# Antibody substitutions against glycine cleavage system protein H

Our target is glycine cleavage system protein H from a Candidatus Bathyarchaeota archaeon.

Target sequence: MVKIDEYDFPDDLYYTSDHLWIRVEDDKFRVGLDDFGAKAAGKILIVRFKPANSKIEAKKPFGTVESAKWVSGLTLPFTCTIIEVNEALKKKPSLINEDPYNQGWMIVVKPEDINAALKTLYHGESLASWAREDIKKRLKK

Starting antibody Fv, numbered sequentially along each chain: VH: EVQLVESGGGLVQPGGSLRLSCAASGFTSKFVQDSWVRQAPGKGLEWVASILLVLEQPDYADSVKGRFTISADTSKNTAYLQMNSLRAEDTAVYYCARKLGLAAGFALWGQGTLVTVSS VL: DIQMTQSPSSLSASVGDRVTITCRASQDITIFLAWYQQKPGKAPKLLIYSASNLESGVPSRFSGSGSGTDFTLTISSLQPEDFATYYCQQNRDLRTTFGQGTKVEIK

Structure prediction before any mutation:
């Protein structure tokens, strides 16, 4: 577990620069919003995802999220196909805030190229240094 | 002040087609969703179609699915409703409506455009 | 689709009366319910969103409450300009539905 201020980053996960966590599950990735992203967004009021079997090109939105503060598109830095969406978030989107790494997962995807996708992500020794600097930068605004 | 203006309504025979447009005028806020809502004479409001702009994802009422197509051109701040295989029961005033947030209601409405389907 | 049932279909009231309109959803929609006012020949006007949030510019005599399946619109002291038809709408999903409407008439 990497801990920066009040934010937790499980060190067995990969992370996008936009604070999405990725758990590798065989040939698929489970994706959610990390602890910093969930806290910075505030209480999540609604989420919408493209349906299962949608092909999502790198940097194109796979979903949208809204809180009282803002609405934003959700993107991944790699091309993939959505395998499953978390239907529980239709009823209780605040699971993203309450349990970001378990019940708050968003989608399961199959990347077009697993190894290329992993190279776009922060993990291991790069995780702590990236997260510390990124959080410092975002909170100064 | 932002205003929505519908156009493209008129009289058409059963089986015919019409294309409705909804353009925003004045200062425009970012919209998350464009929708079409219709009201038959003396009747209540009936949702017809919506499009979620970020995802370009449409959905339709069962009564129009397969016959109507919603689309949007975000560069022109305009939404469209292509209506094919029109039936008498499609006769209504068609409103466009927009929402500024996914959890919000429809804060902006046009004045409506009348579609009459009659032989 | 989620069915929205309003009650009553119509009512008569006097200026100053407290008016209550209810809306029941056929499925749990949490708080994703909006209320609209419509006058003859006019587009609907948003009053309440997310069950209880008052839209900007709407008088404070309007209030909304409820969650899950049962929702209420209250007008605490009816004014002459409030005689209109009122609709509830669920908007949890992109597929939204309206109630059948409640006509509020002057007694």
């Amino acid at each position: 577990m990497v801990k920066i201020d009040e934010y937790d980053f499980p060190d067995d996960l990969y992370y996008t620069s936009d604070h999405l966590w990725i758990r590798v599950e065989d040939d698929k990735f489970r994706v959610g919003l990390d602890d910093f992203g969930a806290k910075a967004a505030g209480k999540i009021l609604i989420v919408r995802f493209k349906p299962a079997n949608s092909k999502i090109e790198a940097k194109k939105p796979f979903g949208t999220v809204e809180s009282a503060k803002w609405v934003s598109g959700l993107t991944l830095p790699f091309t993939c196909t959505i395998i499953e969406v978390n239907e529980a978030l239709k009823k209780k989107p605040s699971l993203i805030n309450e349990d970001p790494y378990n019940q708050g997962w968003m989608i399961v995807v199959k990347p077009e190229d697993i190894n290329a996708a992993l190279k776009t992500l922060y993990h291991g020794e790069s995780l702590a240094s990236w997260a510390r600097e990124d959080i410092k930068k975002r909170l100064k605004k | 002040e932002v205003q929505l203006v519908e156009s493209g309504g008129g009289l058409v025979q059963p089986g015919g087609s019409l294309r409705l447009s909804c353009a925003a005028s004045g200062f425009t806020s970012k919209f998350v969703q464009d929708s079409w809502v219709r009201q038959a004479p003396g009747k209540g409001l009936e949702w017809v179609a919506s499009i979620l702009l970020v995802l370009e994802q449409p959905d339709y009422a069962d009564s129009v699915k397969g016959r109507f197509t919603i689309s949007a051109d975000t560069s022109k701040n305009t939404a469209y409703l292509q209506m094919n295989s029109l039936r008498a029961e499609d006769t209504a005033v068609y409103y466009c409506a927009r929402k500024l947030g996914l959890a919000a209601g429809f804060a902006l409405w046009g004045q409506g455009t009348l579609v009459t389907v009659s032989s | 689709d989620i069915q929205m049932t309003q009650s009553p279909s119509s009512l008569s009231a006097s200026v100053g009366d407290r008016v209550t309109i209810t809306c029941r959803a056929s499925q749990d929609i949490t708080i994703f319910l909006a209320w609209y006012q419509q006058k003859p020949g006019k587009a609907p006007k948003l009053l309440i969103y997310s069950a209880s949030n008052l839209e900007s510019g709407v008088p404070s005599r309007f209030s909304g409450s409820g969650s899950g399946t049962d929702f209420t619109l209250t007008i605490s002291s009816l004014q002459p300009e409030d005689f209109a038809t009122y609709y509830c709408q669920q908007n949890r999903d992109l597929r939204t539905t309206f109630g059948q409407g409640t006509k509020v008439e002057i007694k």

Every structure and effect we discuss comes from computation, and none from experiment.

## 1. Heavy 55 and light 94

We begin with L to F at heavy position 55 and L to G at light position 94. Heavy L55, in CDR-H2, rests against target F49, K50, P61, G63 and T64. Light L94, in CDR-L3, only grazes target R48.

The variant is predicted to bind far more weakly, with no reliable placement on the target. A flat ring may fit poorly where branched leucine sits, or glycine may loosen CDR-L3. We keep the start as our working design.

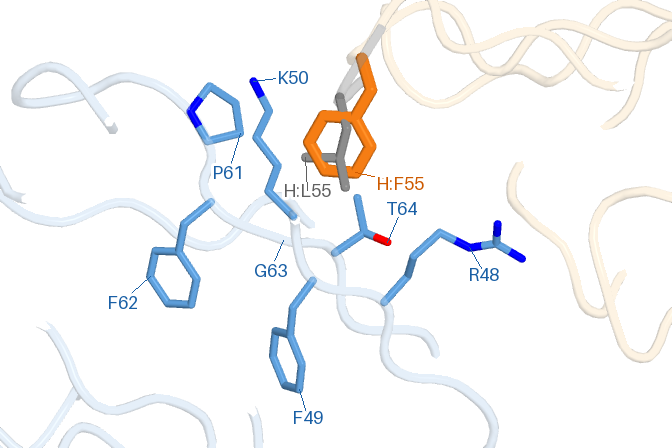
L to F at heavy position 55 near target F49, K50 and P61, with the old side chain gray, the new one orange and target residues blue. The close-ups each come from a single predicted structure, whose polar contacts are dashed; the discussion ignores those that don't recur across predictions.

## 2. Heavy 103 and light 94

Now take A to R at heavy position 103 and L to V at light position 94. Heavy A103, in CDR-H3, touches target L45 and hydrogen-bonds through its backbone to target E66. Light L94 brushes target R48.

Predicted binding is essentially unchanged, so the working design stays. Heavy R103 trades alanine's contacts for hydrogen bonds to the backbone of target S67 and A68. Target R48 gains light V94 and a salt bridge with heavy D59 but loses heavy L52. Gains and losses seem to cancel.

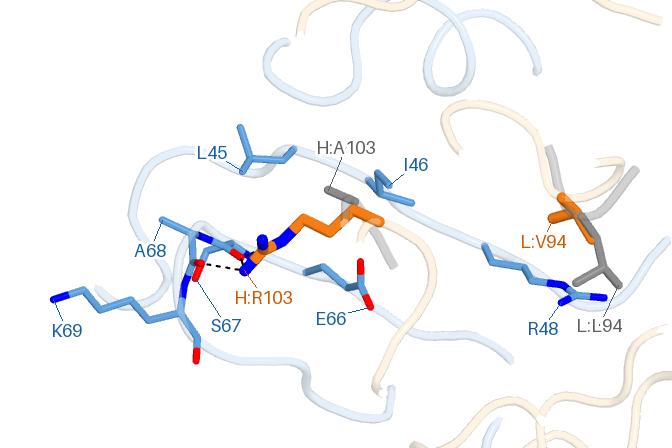
A to R at heavy position 103 and L to V at light position 94, with target R48, E66, S67 and A68.

## 3. Heavy 57 and light 93

Here we pair Q to W at heavy position 57 with D to Q at light position 93. Both sit at the fringe: heavy Q57 skims target F49, K50 and P51, and light D93 skims target R48 and K90.

The modelled interface deteriorates sharply, leaving no trustworthy arrangement, and we discard both. Such faint contacts don't explain it, though tryptophan may be too bulky, and losing an acid near basic residues may hurt.

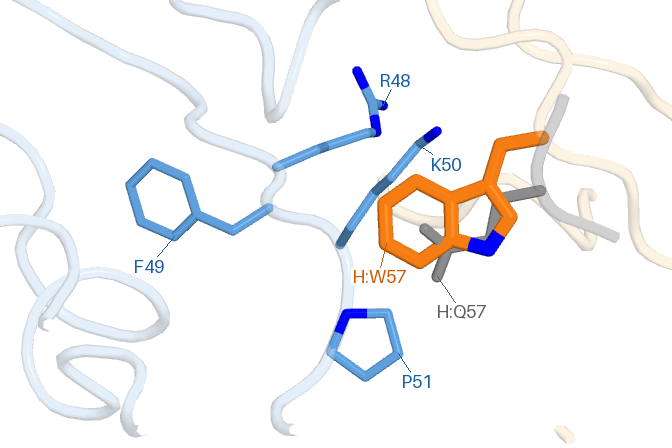
Q to W at heavy position 57, beside target F49, K50 and P51.

## 4. Heavy 52, 55 and 103

This trial stays on the heavy chain: L to H at position 52, L to R at position 55, and A to N at position 103. The leucines cover target R48 and the patch around target P61, respectively, while the alanine meets target L45 and E66.

Binding is predicted to be much weaker, and the complex is unresolved. All these substitutions make nonpolar side chains polar, which plausibly disrupts packing, but we cannot single one out. None is kept.

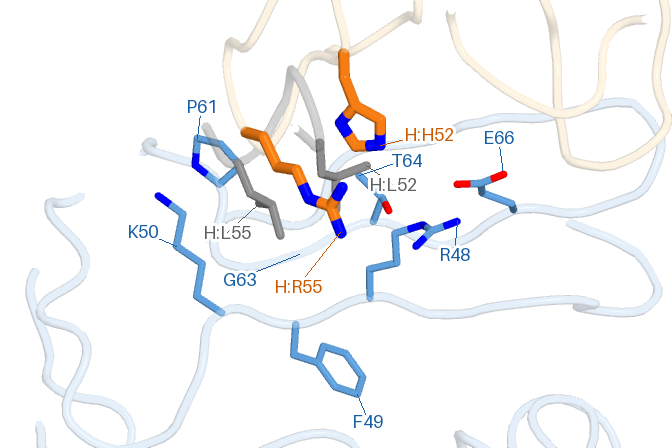
L to R at heavy position 55 and L to H at heavy position 52, with target R48, F49 and P61.

## 5. Heavy 52 and light 30

Next, L to H at heavy position 52 comes with T to V at light position 30. Heavy L52 leans on target R48, and light T30, in CDR-L1, on target K91.

The modelled interface deteriorates, again without a dependable placement, so we set the pair aside. Histidine may suit the arginine's hydrocarbon stem less than leucine does, or valine may be unwelcome near lysine.

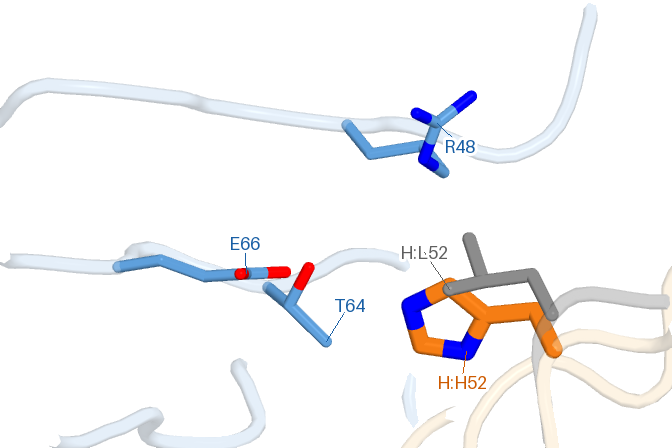
L to H at heavy position 52, near target R48, T64 and E66.

## 6. Heavy 101 and light 30

Consider G to T at heavy position 101 and T to D at light position 30. The glycine, in CDR-H3, hardly reaches target E66, and the threonine lies against target K91.

This variant is predicted to bind more tightly and becomes the working design. Heavy T101 still only brushes target E66, and light D30 has no steady partner. The gains lie elsewhere: heavy L55 adds target R48 and F62, and light R92 hydrogen-bonds to the backbone of target K90. Perhaps threonine steadies its loop, or aspartate suits the lysine-rich surroundings.

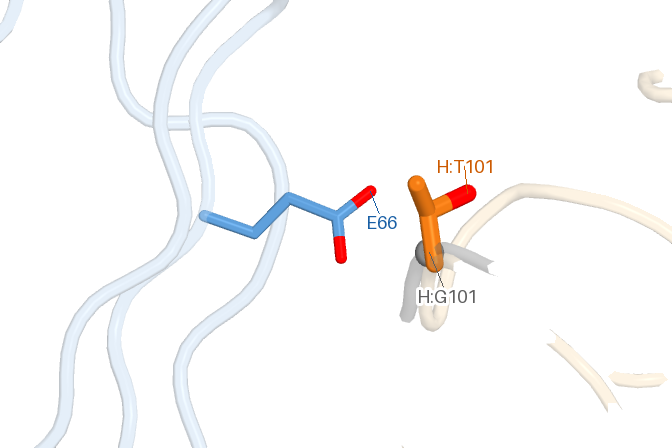
G to T at heavy position 101, next to target E66.

## 7. Heavy 55, heavy 102 and light 93

We now combine L to N at heavy position 55, L to E at heavy position 102, and D to R at light position 93. Heavy L55 spans its broad patch. Heavy L102 contacts target I46 and E66, with a backbone hydrogen bond to the latter. Light D93 grazes target R48.

Predicted binding weakens greatly, no credible complex emerges, and all are dropped. The likely costs are lost hydrophobic packing and repulsion, with a glutamate near target E66 and an arginine near target R48.

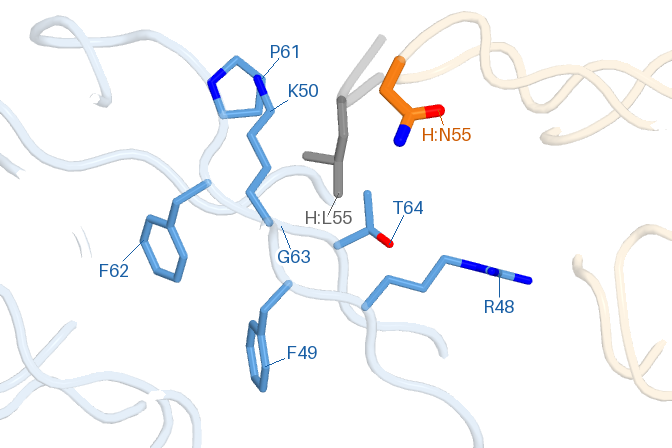
L to N at heavy position 55, among target F49, P61 and F62.

## 8. Heavy 32, heavy 54 and light 32

These substitutions are all hydrophobic: V to I at heavy position 32, V to I at heavy position 54, and F to L at light position 32. In that order, the old residues graze target V71, sit on target P61 and T64, and rest on target I46.

The modelled interface improves, and we carry all of them forward. Each keeps its partners, while light D30 gains a salt bridge to target K43. Subtle changes of shape may let the loops settle better, though the credit is shared.

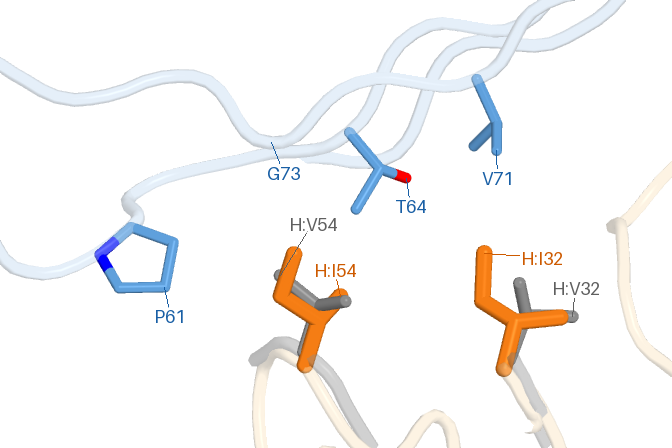
V to I at heavy positions 54 and 32, with target P61, T64 and V71.

## 9. Heavy 54 and 55

In CDR-H2 we try I to L at heavy position 54 and L to W at heavy position 55. The isoleucine touches target P61 and T64, and the leucine covers target R48 to K50 and P61 to T64.

The pair is predicted to bind more weakly and is not kept. Both positions lose target T64, heavy W55 also loses target P61, and a hydrogen bond from heavy T101 to target E66 disappears. Even tryptophan can dock here, so shape probably matters more than size alone.

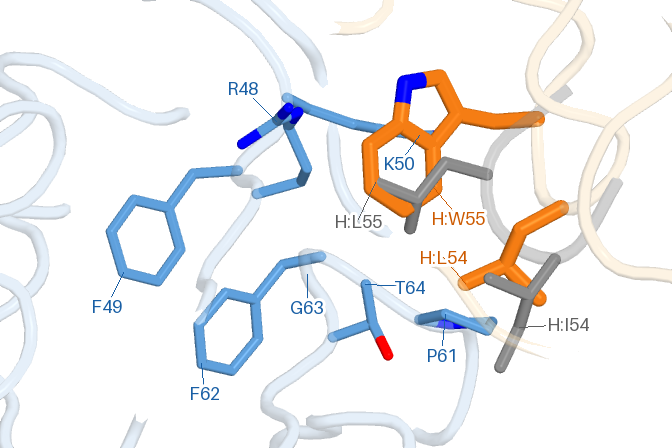
L to W at heavy position 55 and I to L at heavy position 54, with target F49, P61 and T64.

## 10. Heavy 55 and 57

What about L to E at heavy position 55 with Q to I at heavy position 57? The leucine lies across its usual patch, and the glutamine just reaches target F49 and P51.

The modelled interface deteriorates severely, with no convincing placement, and the working design stands. Despite the nearby target R48 and K50, a carboxylate probably pays too much to shed water against target F49 and P61. The isoleucine's share is unknown.

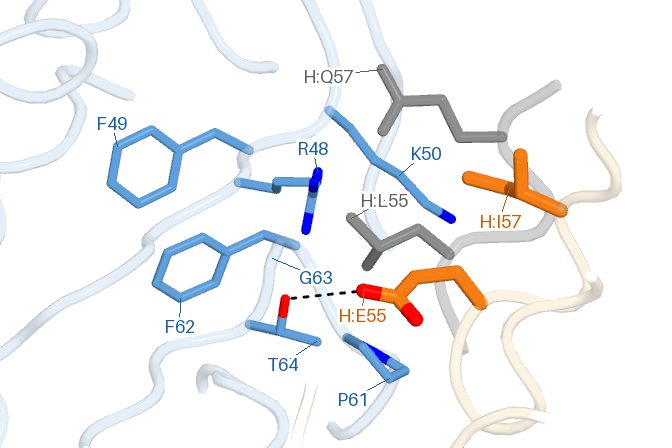
L to E at heavy position 55 and Q to I at heavy position 57, near target R48, F49 and K50.

## 11. Heavy 32 and 55

We turn to I to P at heavy position 32 and L to H at heavy position 55. The isoleucine, in CDR-H1, makes glancing contact with target V71, while the leucine nestles against target F49, P61 and their neighbours.

The prediction is much weaker binding and an unsettled complex, so neither stays. A polar ring may substitute poorly for leucine, and proline could distort CDR-H1.

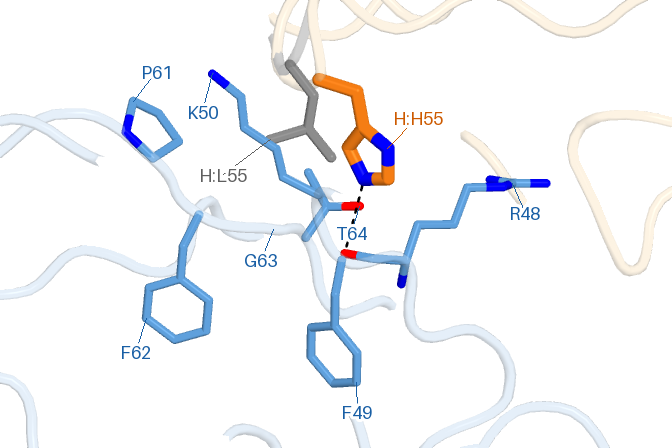
L to H at heavy position 55, facing target F49, P61 and F62.

## 12. Light 91 and 93

In CDR-L3, we make N to D at light position 91 and D to N at light position 93. Both skim target R48, and the asparagine also skims target I46.

This version is predicted to bind more weakly, and we leave it behind. Light D91 loses touch with target R48, light N93 still grazes it, and light R92 gains a hydrogen bond to the backbone of target K91. These contacts explain little, but net charge is unchanged, so the acid's location may matter.

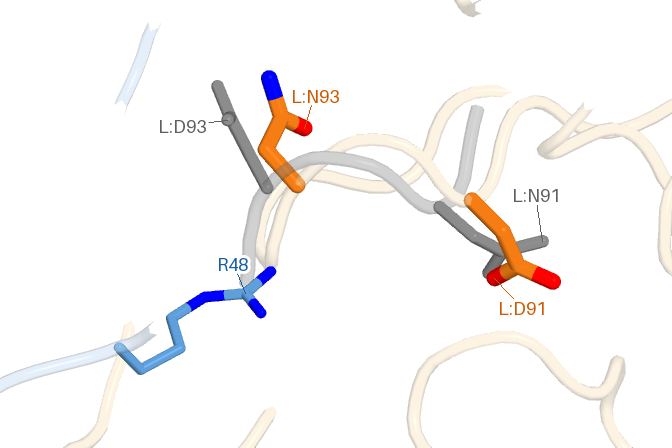
N to D at light position 91 and D to N at light position 93, with target R48.

## 13. Heavy 104, light 52 and light 53

Here are A to M at heavy position 104, S to D at light position 52, and N to K at light position 53. The alanine brushes target E66, and the light residues, in CDR-L2, have no steady target partner.

The modelled interface is about the same, and we retain the working design. None of the new side chains holds a contact, which probably explains the indifference.

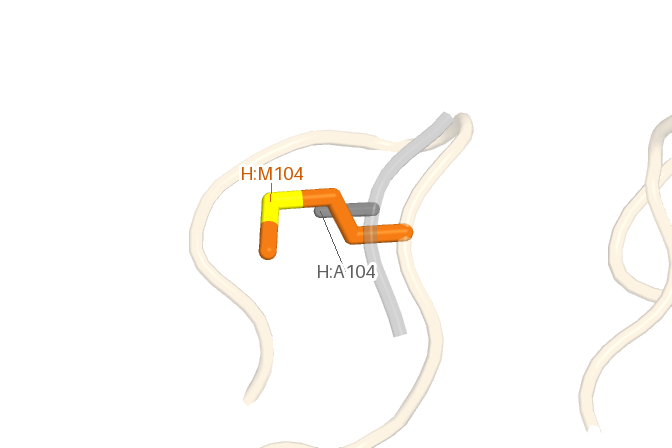
A to M at heavy position 104, with no target residue close enough to draw.

## 14. Heavy 52 and light 32

Now we have L to Y at heavy position 52 and L to F at light position 32, the starting residue there. The leucines contact target R48 and I46, respectively.

The modelled interface deteriorates, so both leucines stay. Heavy Y52 keeps target R48 and adds a hydrogen bond to target T64, and light F32 keeps target I46. But light D30 loses its salt bridge to target K43, and light R92 its backbone hydrogen bond to target R48. That bridge arrived with light L32, hinting that the smaller residue seats the light chain better.

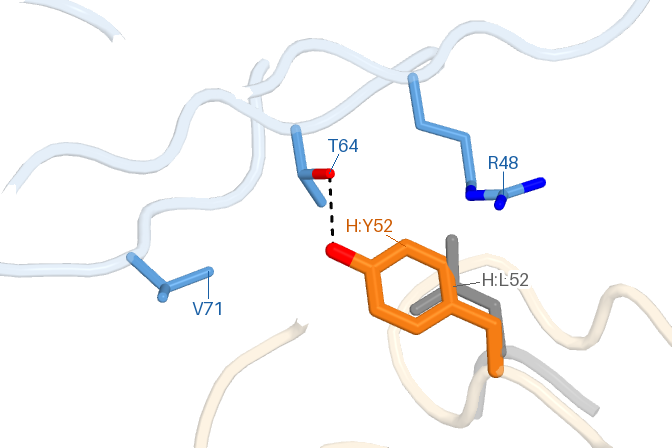
L to Y at heavy position 52, with target R48, T64 and V71.

## 15. Heavy 103 and light 94

This trial brings A to T at heavy position 103 and L to Y at light position 94. The alanine makes a backbone hydrogen bond to target E66, and the leucine scarcely meets target R48.

Binding is predicted to be tighter, and this becomes the working design. Heavy T103 keeps that bond, adds another to target E66, and nestles against target L45. Threonine's hydroxyl and methyl seem well matched to this mixed surface. Light Y94 lies against target R48, which also forms a salt bridge with heavy D59. Light R92 trades its bond to target R48 for contacts with target K91 and P93. Either substitution could drive the gain.

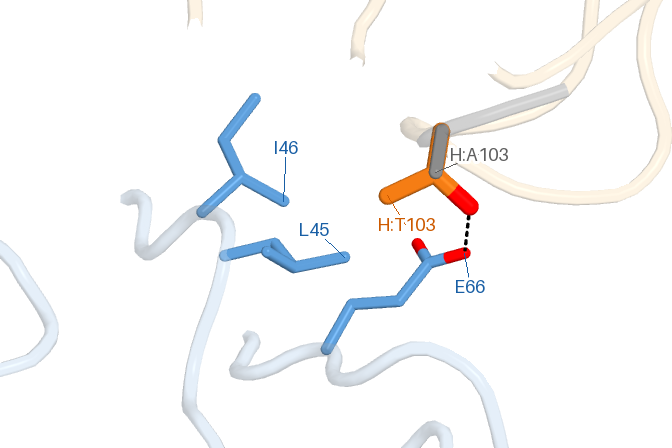
A to T at heavy position 103, beside target L45, I46 and E66.

## 16. Heavy 32 and 57

Take I to S at heavy position 32 and Q to V at heavy position 57. The isoleucine now has no steady target contact, and the glutamine grazes target R48, K50 and P51.

The modelled interface improves, and we adopt both. Heavy V57 settles against target R48 and K50, plausibly along their hydrocarbon stems. Heavy S32 has no steady partner, but neighbouring heavy F31 now meets target V71 and S72, perhaps because it has more room. Light D93 gains a salt bridge to target K90.

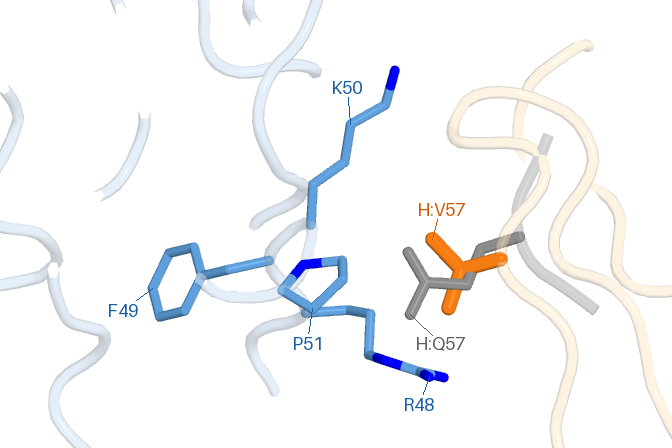
Q to V at heavy position 57, near target R48, K50 and P51.

## What this target wants

The design from trial 16 is the best overall. It has a confidently modelled interface and is predicted to bind far more tightly than the start.

Final sequence: VH: EVQLVESGGGLVQPGGSLRLSCAASGFTSKFSQDSWVRQAPGKGLEWVASILLILEVPDYADSVKGRFTISADTSKNTAYLQMNSLRAEDTAVYYCARKLTLTAGFALWGQGTLVTVSS VL: DIQMTQSPSSLSASVGDRVTITCRASQDIDILLAWYQQKPGKAPKLLIYSASNLESGVPSRFSGSGSGTDFTLTISSLQPEDFATYYCQQNRDYRTTFGQGTKVEIK

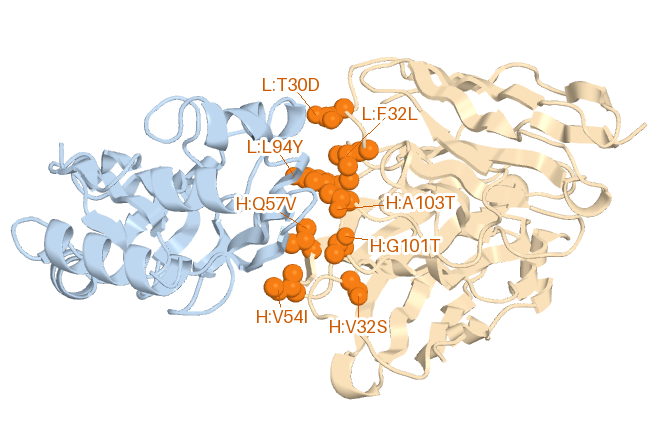
The whole final complex, target pale blue and binder pale orange, with side chains that differ from the start as orange spheres.

The predictions favor branched aliphatic side chains in CDR-H2: heavy L52, I54, L55 and V57, covering target R48 to K50 and P61 to T64. Every variant replacing heavy L55 fares worse, although each carries other substitutions too.

At target L45, I46 and E66, they favor hydrophobic packing combined with hydrogen bonds, supplied by heavy T101, L102 and T103, with light I31 and L32 alongside. Aromatics suit particular spots: heavy F31 at target V71, and light Y94 at target I46 and R48, where it also bonds to the backbone of target V47. Acids belong opposite the target's basic residues: heavy D59 with R48, light D30 with K43, and light D93 with K90. Light R92 adds hydrogen bonds to the target's backbone.

Remembering that substitutions always come in groups here, the predictions argue against rings at heavy 52 and 55, polar or charged residues at heavy 55, an acid at heavy 102, tryptophan at heavy 57, and removing the acid at light 93.